# Mutating a minibinder against a Leptospiraceae anti-sigma factor antagonist

The starting design is a 65-residue helical minibinder that meets its target, an anti-sigma factor antagonist from a Leptospiraceae bacterium, mainly through its second and third helices.

Target sequence: MSSDFNEEAEILSVVIQSGELLAIRLNEDLKMENAPEFFEGFQQALEDTHSTVVVDFSRIRFVDSSGVGILLKCAHSIRNRGGRFRILGLSRALLSVFKLAGLLKIFEVMENEQAQKEYPALFE

Starting binder: SYKNMSKEELWKKFQEAAKEYKKVKKKYPDDPELLFGYAGRMLVLLDYLDSEDAYDLFYDVVESD

Predicted structure:
């Protein structure tokens, strides 16, 4: 039953928030309707000690232009303080769209095999 | 809206979106924001179609120049 309509429908989960690393996972496709919620959650999870932010896309299949805009805003804020903003877990279809949009140079997008090696905890 | 469409209607819209992407890519090859929008329309339809033929067409269009 819908008892959960009063509970948080988390757009993101904080998977790792330790030392210099913030790893978050998207739980819903990132679109105009929830992009502000994602940004707010990102800002609340981000700490001054975080120098690498990783966003795990393994649960989602679509991002619209507003979602990309919010991701760019997040990436820009991290890089302005000397940090890294990485994306992993993209489906092949979504990766192809990111590639044609030139987003692979803007977001440090990791291949799934490399992401598994560097961040195995996100895959377990 | 798409959830109420037949597979034939979705396939037609997907082919139209693919045609539009090719046209825009040819005319504005250096406009990644515009290309993202047109590719995104295909991606949404691809999710509803969820067929091998749709994925084949998508990659033929999006991953080739």
């Amino acid at each position: 039953m819908s008892s959960d309509f009063n509970e948080e429908a988390e757009i993101l989960s904080v998977v790792i928030q330790s030392g210099e690393l913030l790893a978050i996972r998207l739980n819903e496709d990132l679109k105009m309707e929830n992009a502000p919620e994602f940004f707010e959650g990102f800002q609340q999870a981000l700490e001054d000690t975080h120098s690498t932010v990783v966003v795990d896309f393994s649960r989602i299949r679509f991002v619209d232009s507003s979602g990309v805009g919010i991701l760019l805003k997040c990436a820009h804020s991290i890089r302005n303080r000397g940090g890294r903003f990485r994306i992993l877990g993209l489906s092949r279809a979504l990766l192809s769209v990111f590639k044609l949009a030139g987003l692979l140079k803007i977001f440090e997008v990791m291949e799934n095999e490399q992401a598994q090696k560097e961040y195995p905890a996100l895959f377990e | 809206s798409y959830k109420n469409m037949s597979k034939e209607e979705l396939w037609k819209k997907f082919q139209e979106a693919a045609k539009e992407y090719k046209k825009v890519k040819k005319k504005y090859p250096d406009d990644p924001e515009l290309l993202f929008g047109y590719a995104g329309r295909m991606l949404v339809l691809l999710d509803y179609l969820d067929s091998e033929d749709a994925y084949d067409l998508f990659y033929d269009v999006v991953e080739s120049d």

Every structure and every effect on binding described here comes from computation, not from experiment.

On binder helix 2, F36 lies among target D64, S65, V68, V97, A101 and L103. Binder A39 and L43 cover neighboring hydrophobic surface, and D47 forms a salt bridge with target R61. Helix 3 runs along target R92, A93, S96, V97 and L100, while Y21 reaches L100 from helix 1. This design is the first lead.

## Step 1: A39Y and D47W

With A39Y and D47W, the design comes out far behind in the prediction, and no reliable complex emerges. Binder A39 sits against target V97 and L100, where tyrosine may not fit, and tryptophan cannot keep D47's salt bridge to target R61. Either could be responsible.

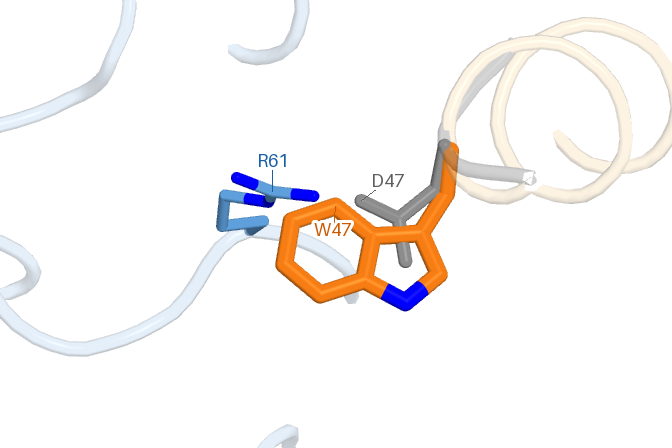
D47W laid onto the earlier design's pose near target R61, with the old side chain gray, the new one orange and target residues blue. Only one of the repeated predictions is pictured each time, with dashes for its possible hydrogen bonds; a bond that most other predictions lack is treated as absent in the text.

## Step 2: L43Y and V62I

The pair L43Y and V62I badly underperforms in silico. In the lead, L43 touches target F62, A93 and L94, and helix 3's V62 touches target L100. Both replacements add bulk, but the variant's placement is too uncertain to show any crowding.

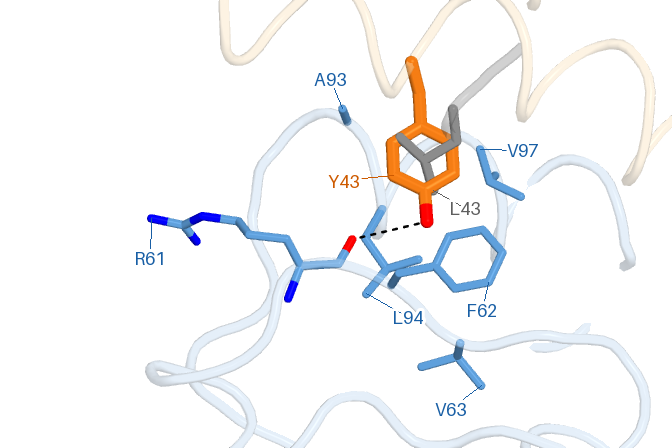
L43Y with target R61, F62, A93, L94 and V97.

## Step 3: L43I

L43I alone is strongly disfavored by the calculation, again without a dependable pose. Isoleucine matches leucine in size but branches next to the backbone, which may suit helix 2, or the fit against target F62, A93 and L94, less well.

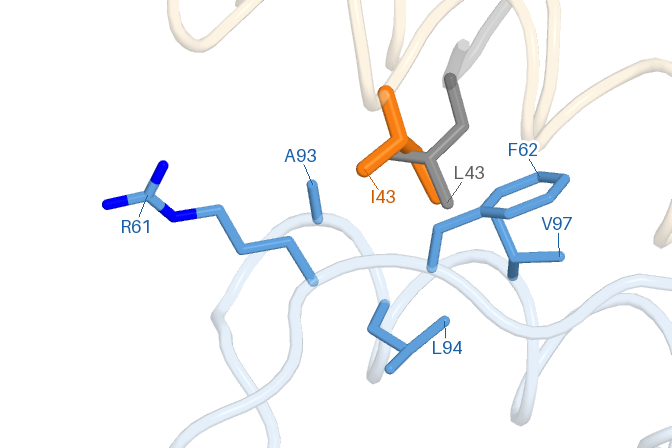
L43I with target R61, F62, A93, L94 and V97.

## Step 4: G40N

G40N comes out far ahead in the prediction and becomes the current lead. The helix 2 glycine only grazes target F62, while asparagine brushes F62, V63, D64 and V97. Binder Y21 gains a hydrogen bond to the backbone of target L100, P32 moves from target A101 to L103 and I106, and the D47 salt bridge disappears. Since N40's own contacts are light, the benefit may come from reseating the binder or from replacing a flexible glycine within a helix.

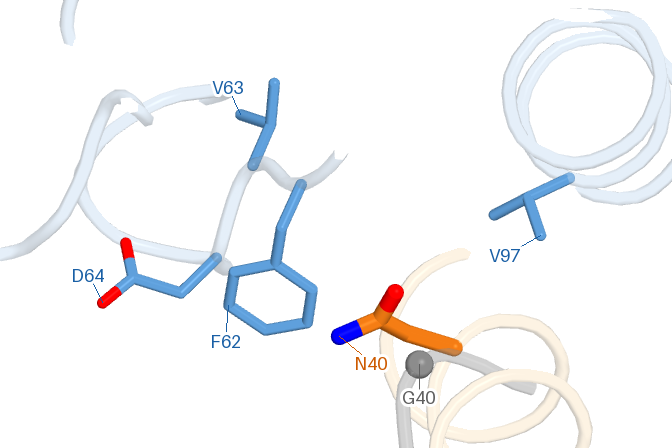
G40N with target F62, V63, D64 and V97.

## Step 5: G37Q and F58V

Adding G37Q and F58V gives what is expected to be a much weaker binder. Helix 3's F58 spans target S96, V97 and L100, whereas valine reaches only L100. G37 skims target S65, and glutamine finds no lasting partner. Losing the ring's coverage is a plausible cause, uncompensated by a new salt bridge from binder E52 to target R92.

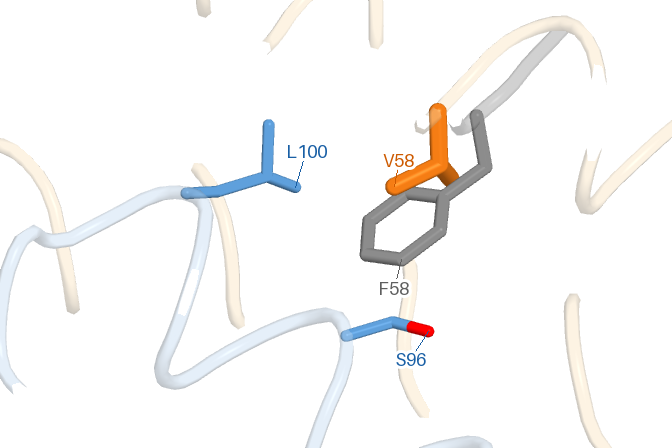
F58V near target S96 and L100, with the old binder laid onto the new pose.

## Step 6: F36W and A39I

F36W with A39I falls far behind in the prediction and cannot be placed with confidence. Binder F36 is already surrounded by target residues, including V68, V97, F98 and A101, and A39 lies against V97 and L100. Enlarging both may overfill this patch.

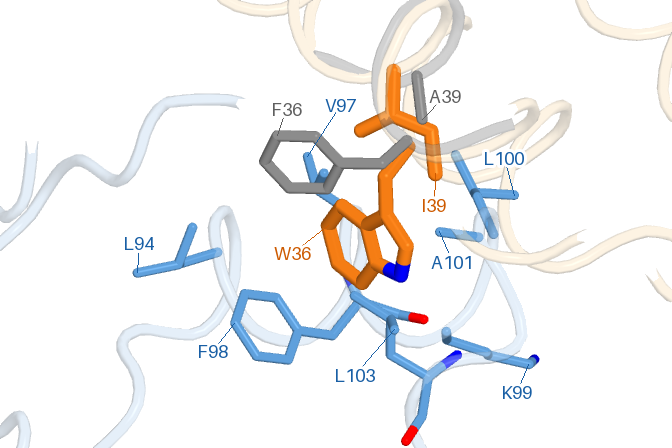
F36W and A39I laid onto the earlier design's pose, near target V97, F98, L100, A101 and L103.

## Step 7: V62A

V62A performs about level with the current lead in silico and is not kept. Alanine loses valine's packing against target K99 but retains S96, L100 and the backbone hydrogen bond to K99. Binder E63 gains a salt bridge with target R92. The full valine side chain seems dispensable.

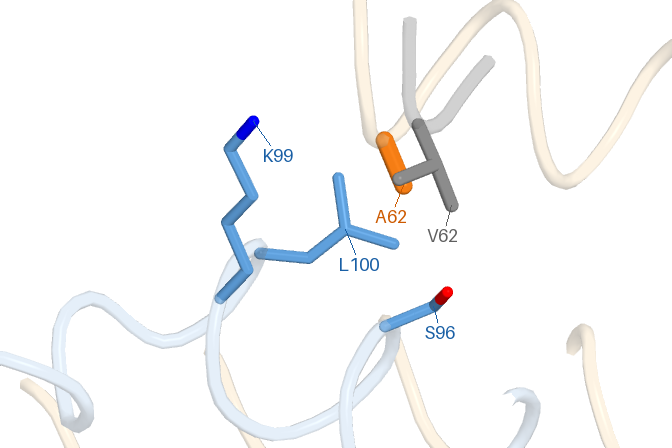
V62A with target S96, K99 and L100.

## Step 8: L35V and N40L

The calculation has no real preference between L35V plus N40L and the current lead, which stays. Binder V35 touches target A101 as leucine does, and L40 rests against target F62 and D64, which asparagine only brushes. This suggests that position 40 need not be polar, although the mutations could offset each other.

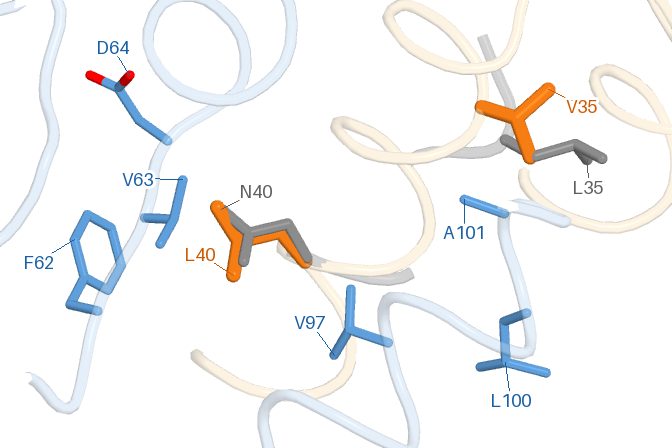
N40L and L35V with target F62, V63, D64, V97, L100 and A101.

## Step 9: D30N and F36I

D30N with F36I outperforms the current lead in silico and replaces it. Isoleucine keeps target S65, V68, V97 and A101 while giving up D64 and F98. Binder E33 now meets target V68 and G69, and N40 settles against target F62, so a smaller residue 36 may let helix 2 sit closer. Loop residue 30 has no persistent partner in either form, but removing its charge could also contribute.

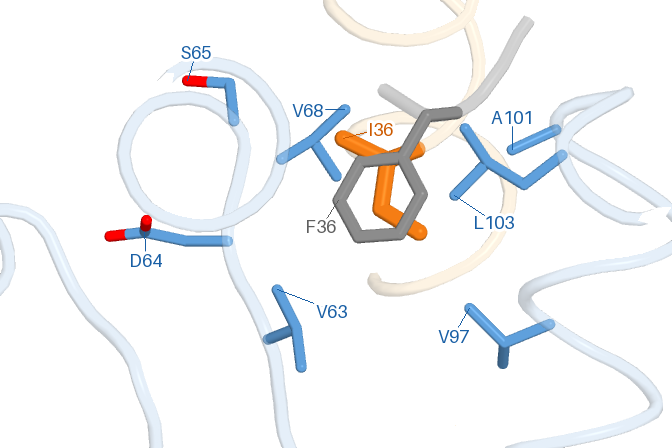
F36I with target D64, S65, V68, V97, A101 and L103.

## Step 10: E33F

E33F is heavily disfavored by the calculation, leaving no trustworthy pose. Binder E33 lies over target V68 and G69. A rigid ring may fit this helical surface poorly compared with a flexible glutamate, whose charged tip can turn toward water.

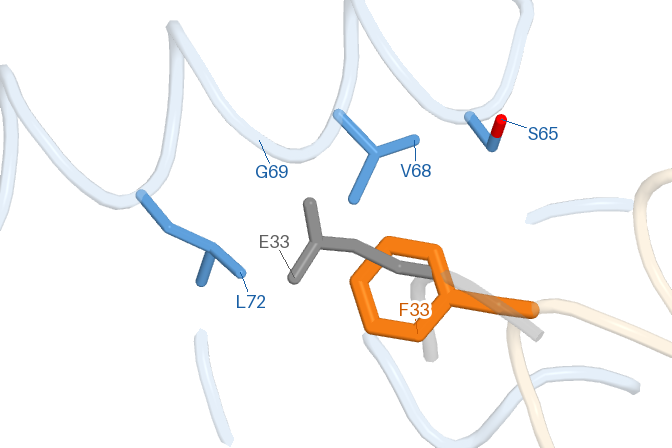
E33F with target S65, V68, G69 and L72.

## Step 11: E33F and I36V

Combining E33F with I36V also underperforms by a wide margin in silico, with the binding position unresolved. Valine trims the side chain facing target S65, V68, V97 and A101. Because E33F does comparable damage alone, this says little about valine.

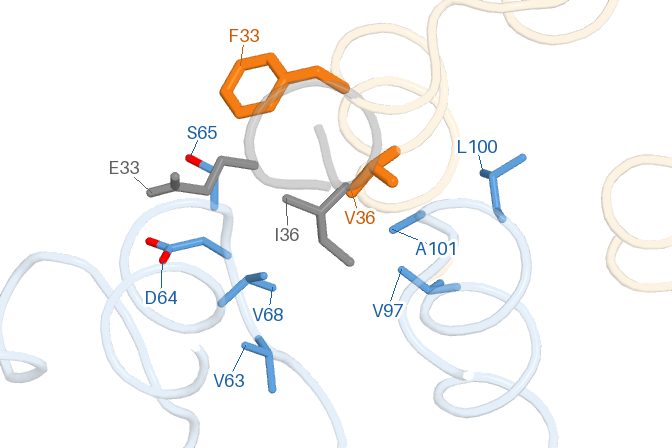
I36V and E33F with target S65, V68, V97 and A101.

## Step 12: P32V

P32V is expected to make a far weaker binder, and no convincing complex forms. Binder P32 touches target L103 from the start of helix 2. Proline may help set the backbone there, in a way that depends on the surrounding design.

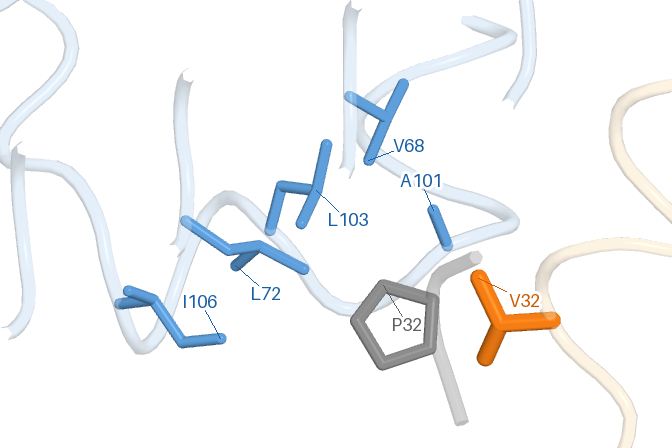
P32V with target V68, L72, A101, L103 and I106.

## Step 13: N40H and L43W

Together, N40H and L43W come out behind in the prediction. Histidine keeps the contact with target F62 and the backbone hydrogen bond to target V63 that N40 now makes, and adds V97. Tryptophan extends L43's reach from target V97 to A93 and S96. However, binder Y59 loses target R92, and binder V62 loses S96 and its hydrogen bond to K99. The added bulk may displace helix 3.

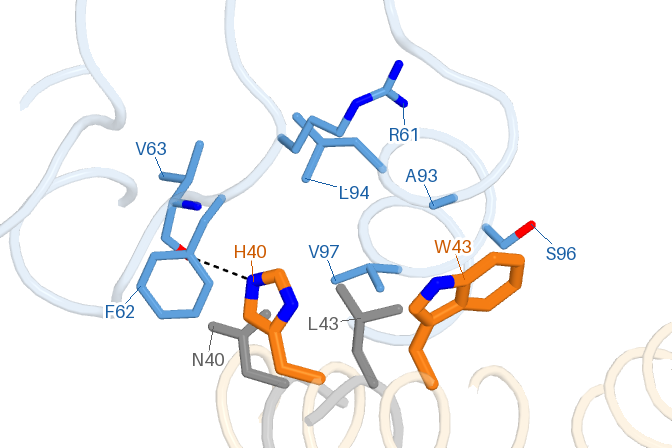
N40H and L43W with target F62, V63, A93, S96 and V97.

## Step 14: I36V and D65Q

I36V with D65Q is favored by the calculation and becomes the current lead. Valine retains target S65 and V68 but releases V97 and A101. At the binder's C terminus, D65 rests on target L100, while glutamine only skims K99 and L100. Binder E33 gains a backbone hydrogen bond to target S65, and binder E63 a salt bridge to K99, although binder V62 loses its hydrogen bond there. Closer seating of helix 2 or removal of a charge beside L100 could explain the gain.

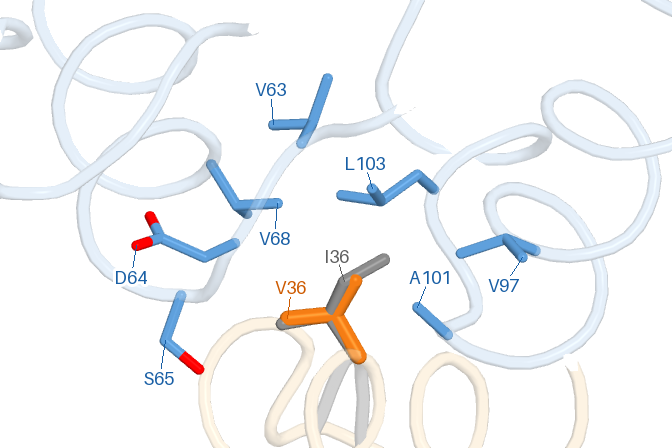
I36V with target S65, V68, V97 and A101.

## Step 15: Y21W and A39E

The calculation strongly disfavors Y21W with A39E and finds no reliable arrangement. Tryptophan lacks the hydroxyl with which Y21 likely bonds to the backbone of target L100. Glutamate brings a charge to where A39 meets the hydrophobic V97 and L100 of the target. Either change could be costly.

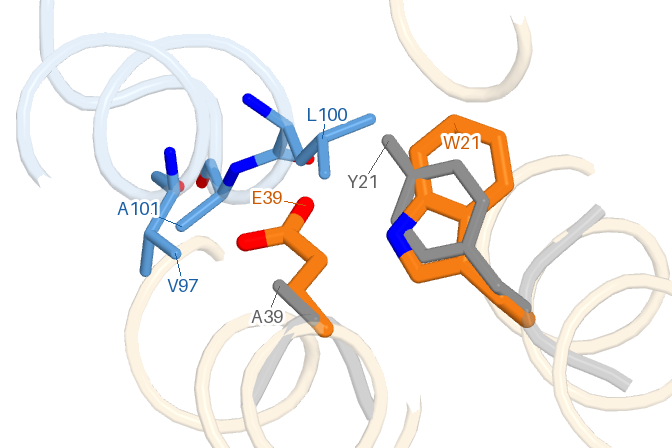
A39E and Y21W laid onto the earlier design's pose, near target V97, L100 and A101.

## Step 16: P32V and V62A

P32V with V62A roughly ties the current lead in the prediction and is not carried forward. Binder V32 keeps target L103 and adds I106, while A62 keeps target S96 and L100 but drops K99. Proline is thus replaceable in this setting, though the contacts do not explain the contrast with step 12.

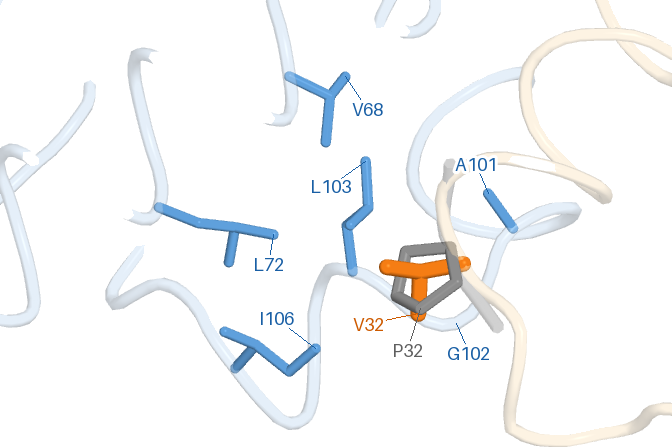
P32V with target A101, L103 and I106.

## Step 17: P32V and D53E

Paired with D53E instead, P32V comes out far behind in the prediction. Binder residue 32 shifts from target L103 to A101, and Y21 and E33 lose their hydrogen bonds to target L100 and S65. Helix 3's residue 53 has no consistent target partner in either form. The binder appears to slip toward its starting position, even regaining the D47 salt bridge to target R61.

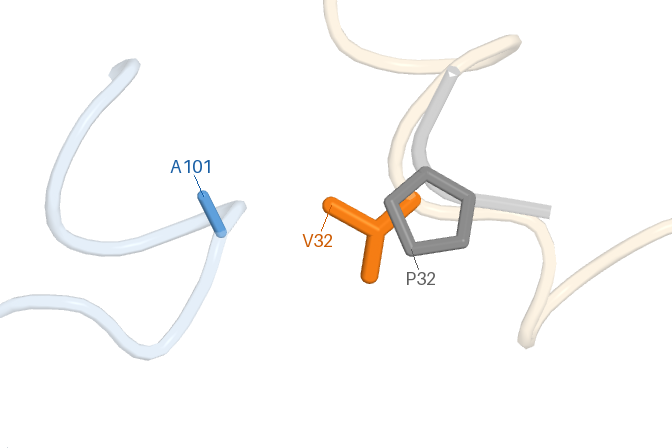
P32V near target A101, with the old binder laid onto the new pose.

## Step 18: K22R and L43N

K22R with L43N is expected to bind about as well as the current lead, which is retained. Helix 1's residue 22 makes no sustained target contact either way. Binder N43 keeps target V97 and loses A93, while V36 picks up target A101. Position 43 apparently tolerates a polar side chain that, like leucine, branches away from the backbone.

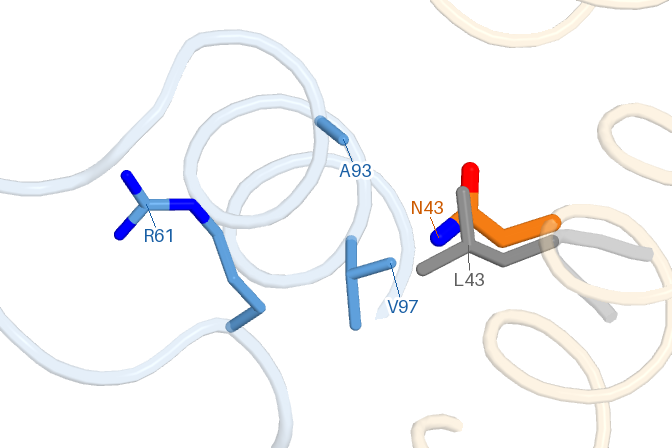
L43N with target R61, A93 and V97.

## The final design and what the target wants

The best design is the step 14 lead, carrying D30N, F36V, G40N and D65Q. It is predicted to bind far better than the start, with a confidently modelled interface in which binder N30 also hydrogen-bonds to target K105.

Final binder: SYKNMSKEELWKKFQEAAKEYKKVKKKYPNDPELLVGYANRMLVLLDYLDSEDAYDLFYDVVESQ

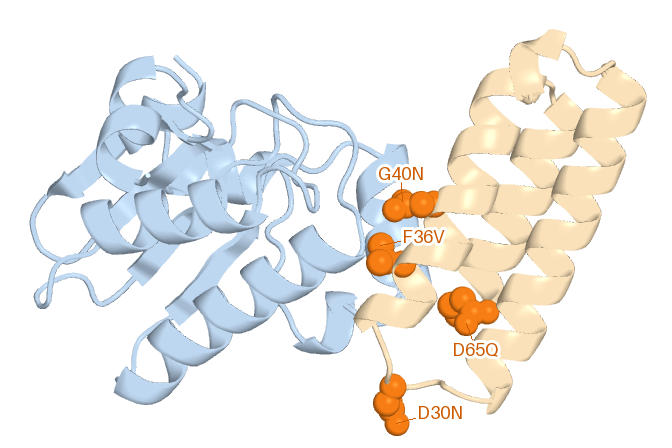
The whole final complex, with the target pale blue, the binder pale orange and side chains that differ from the start as orange spheres.

The predictions favor modest side chains along binder helix 2. The clearest gain is asparagine in place of glycine at 40, which ends up against target F62 and the V63 backbone; leucine is tolerated there in a paired change. The improved designs have isoleucine or valine at 36, facing target S65 and V68, though neither is tested alone. Alanine remains the safe choice at 39, against target V97 and L100, and leucine or asparagine serves at 43.

Around this center, the favored designs keep Y21 and F58 on target L100, P32 on L103, E33 on V68 and G69, and E63 paired with K99. Binder position 62 accepts valine or alanine, and the salt bridge to target R61 appears unnecessary.

The calculations argue against phenylalanine at 33 and isoleucine at 43, each harmful alone in the design tested, and make valine at 32 a risk. Larger residues at 39, aromatics at 43, tryptophan at 21 or 36 and valine at 58 appear only in losing pairs, so they call for caution without individual blame.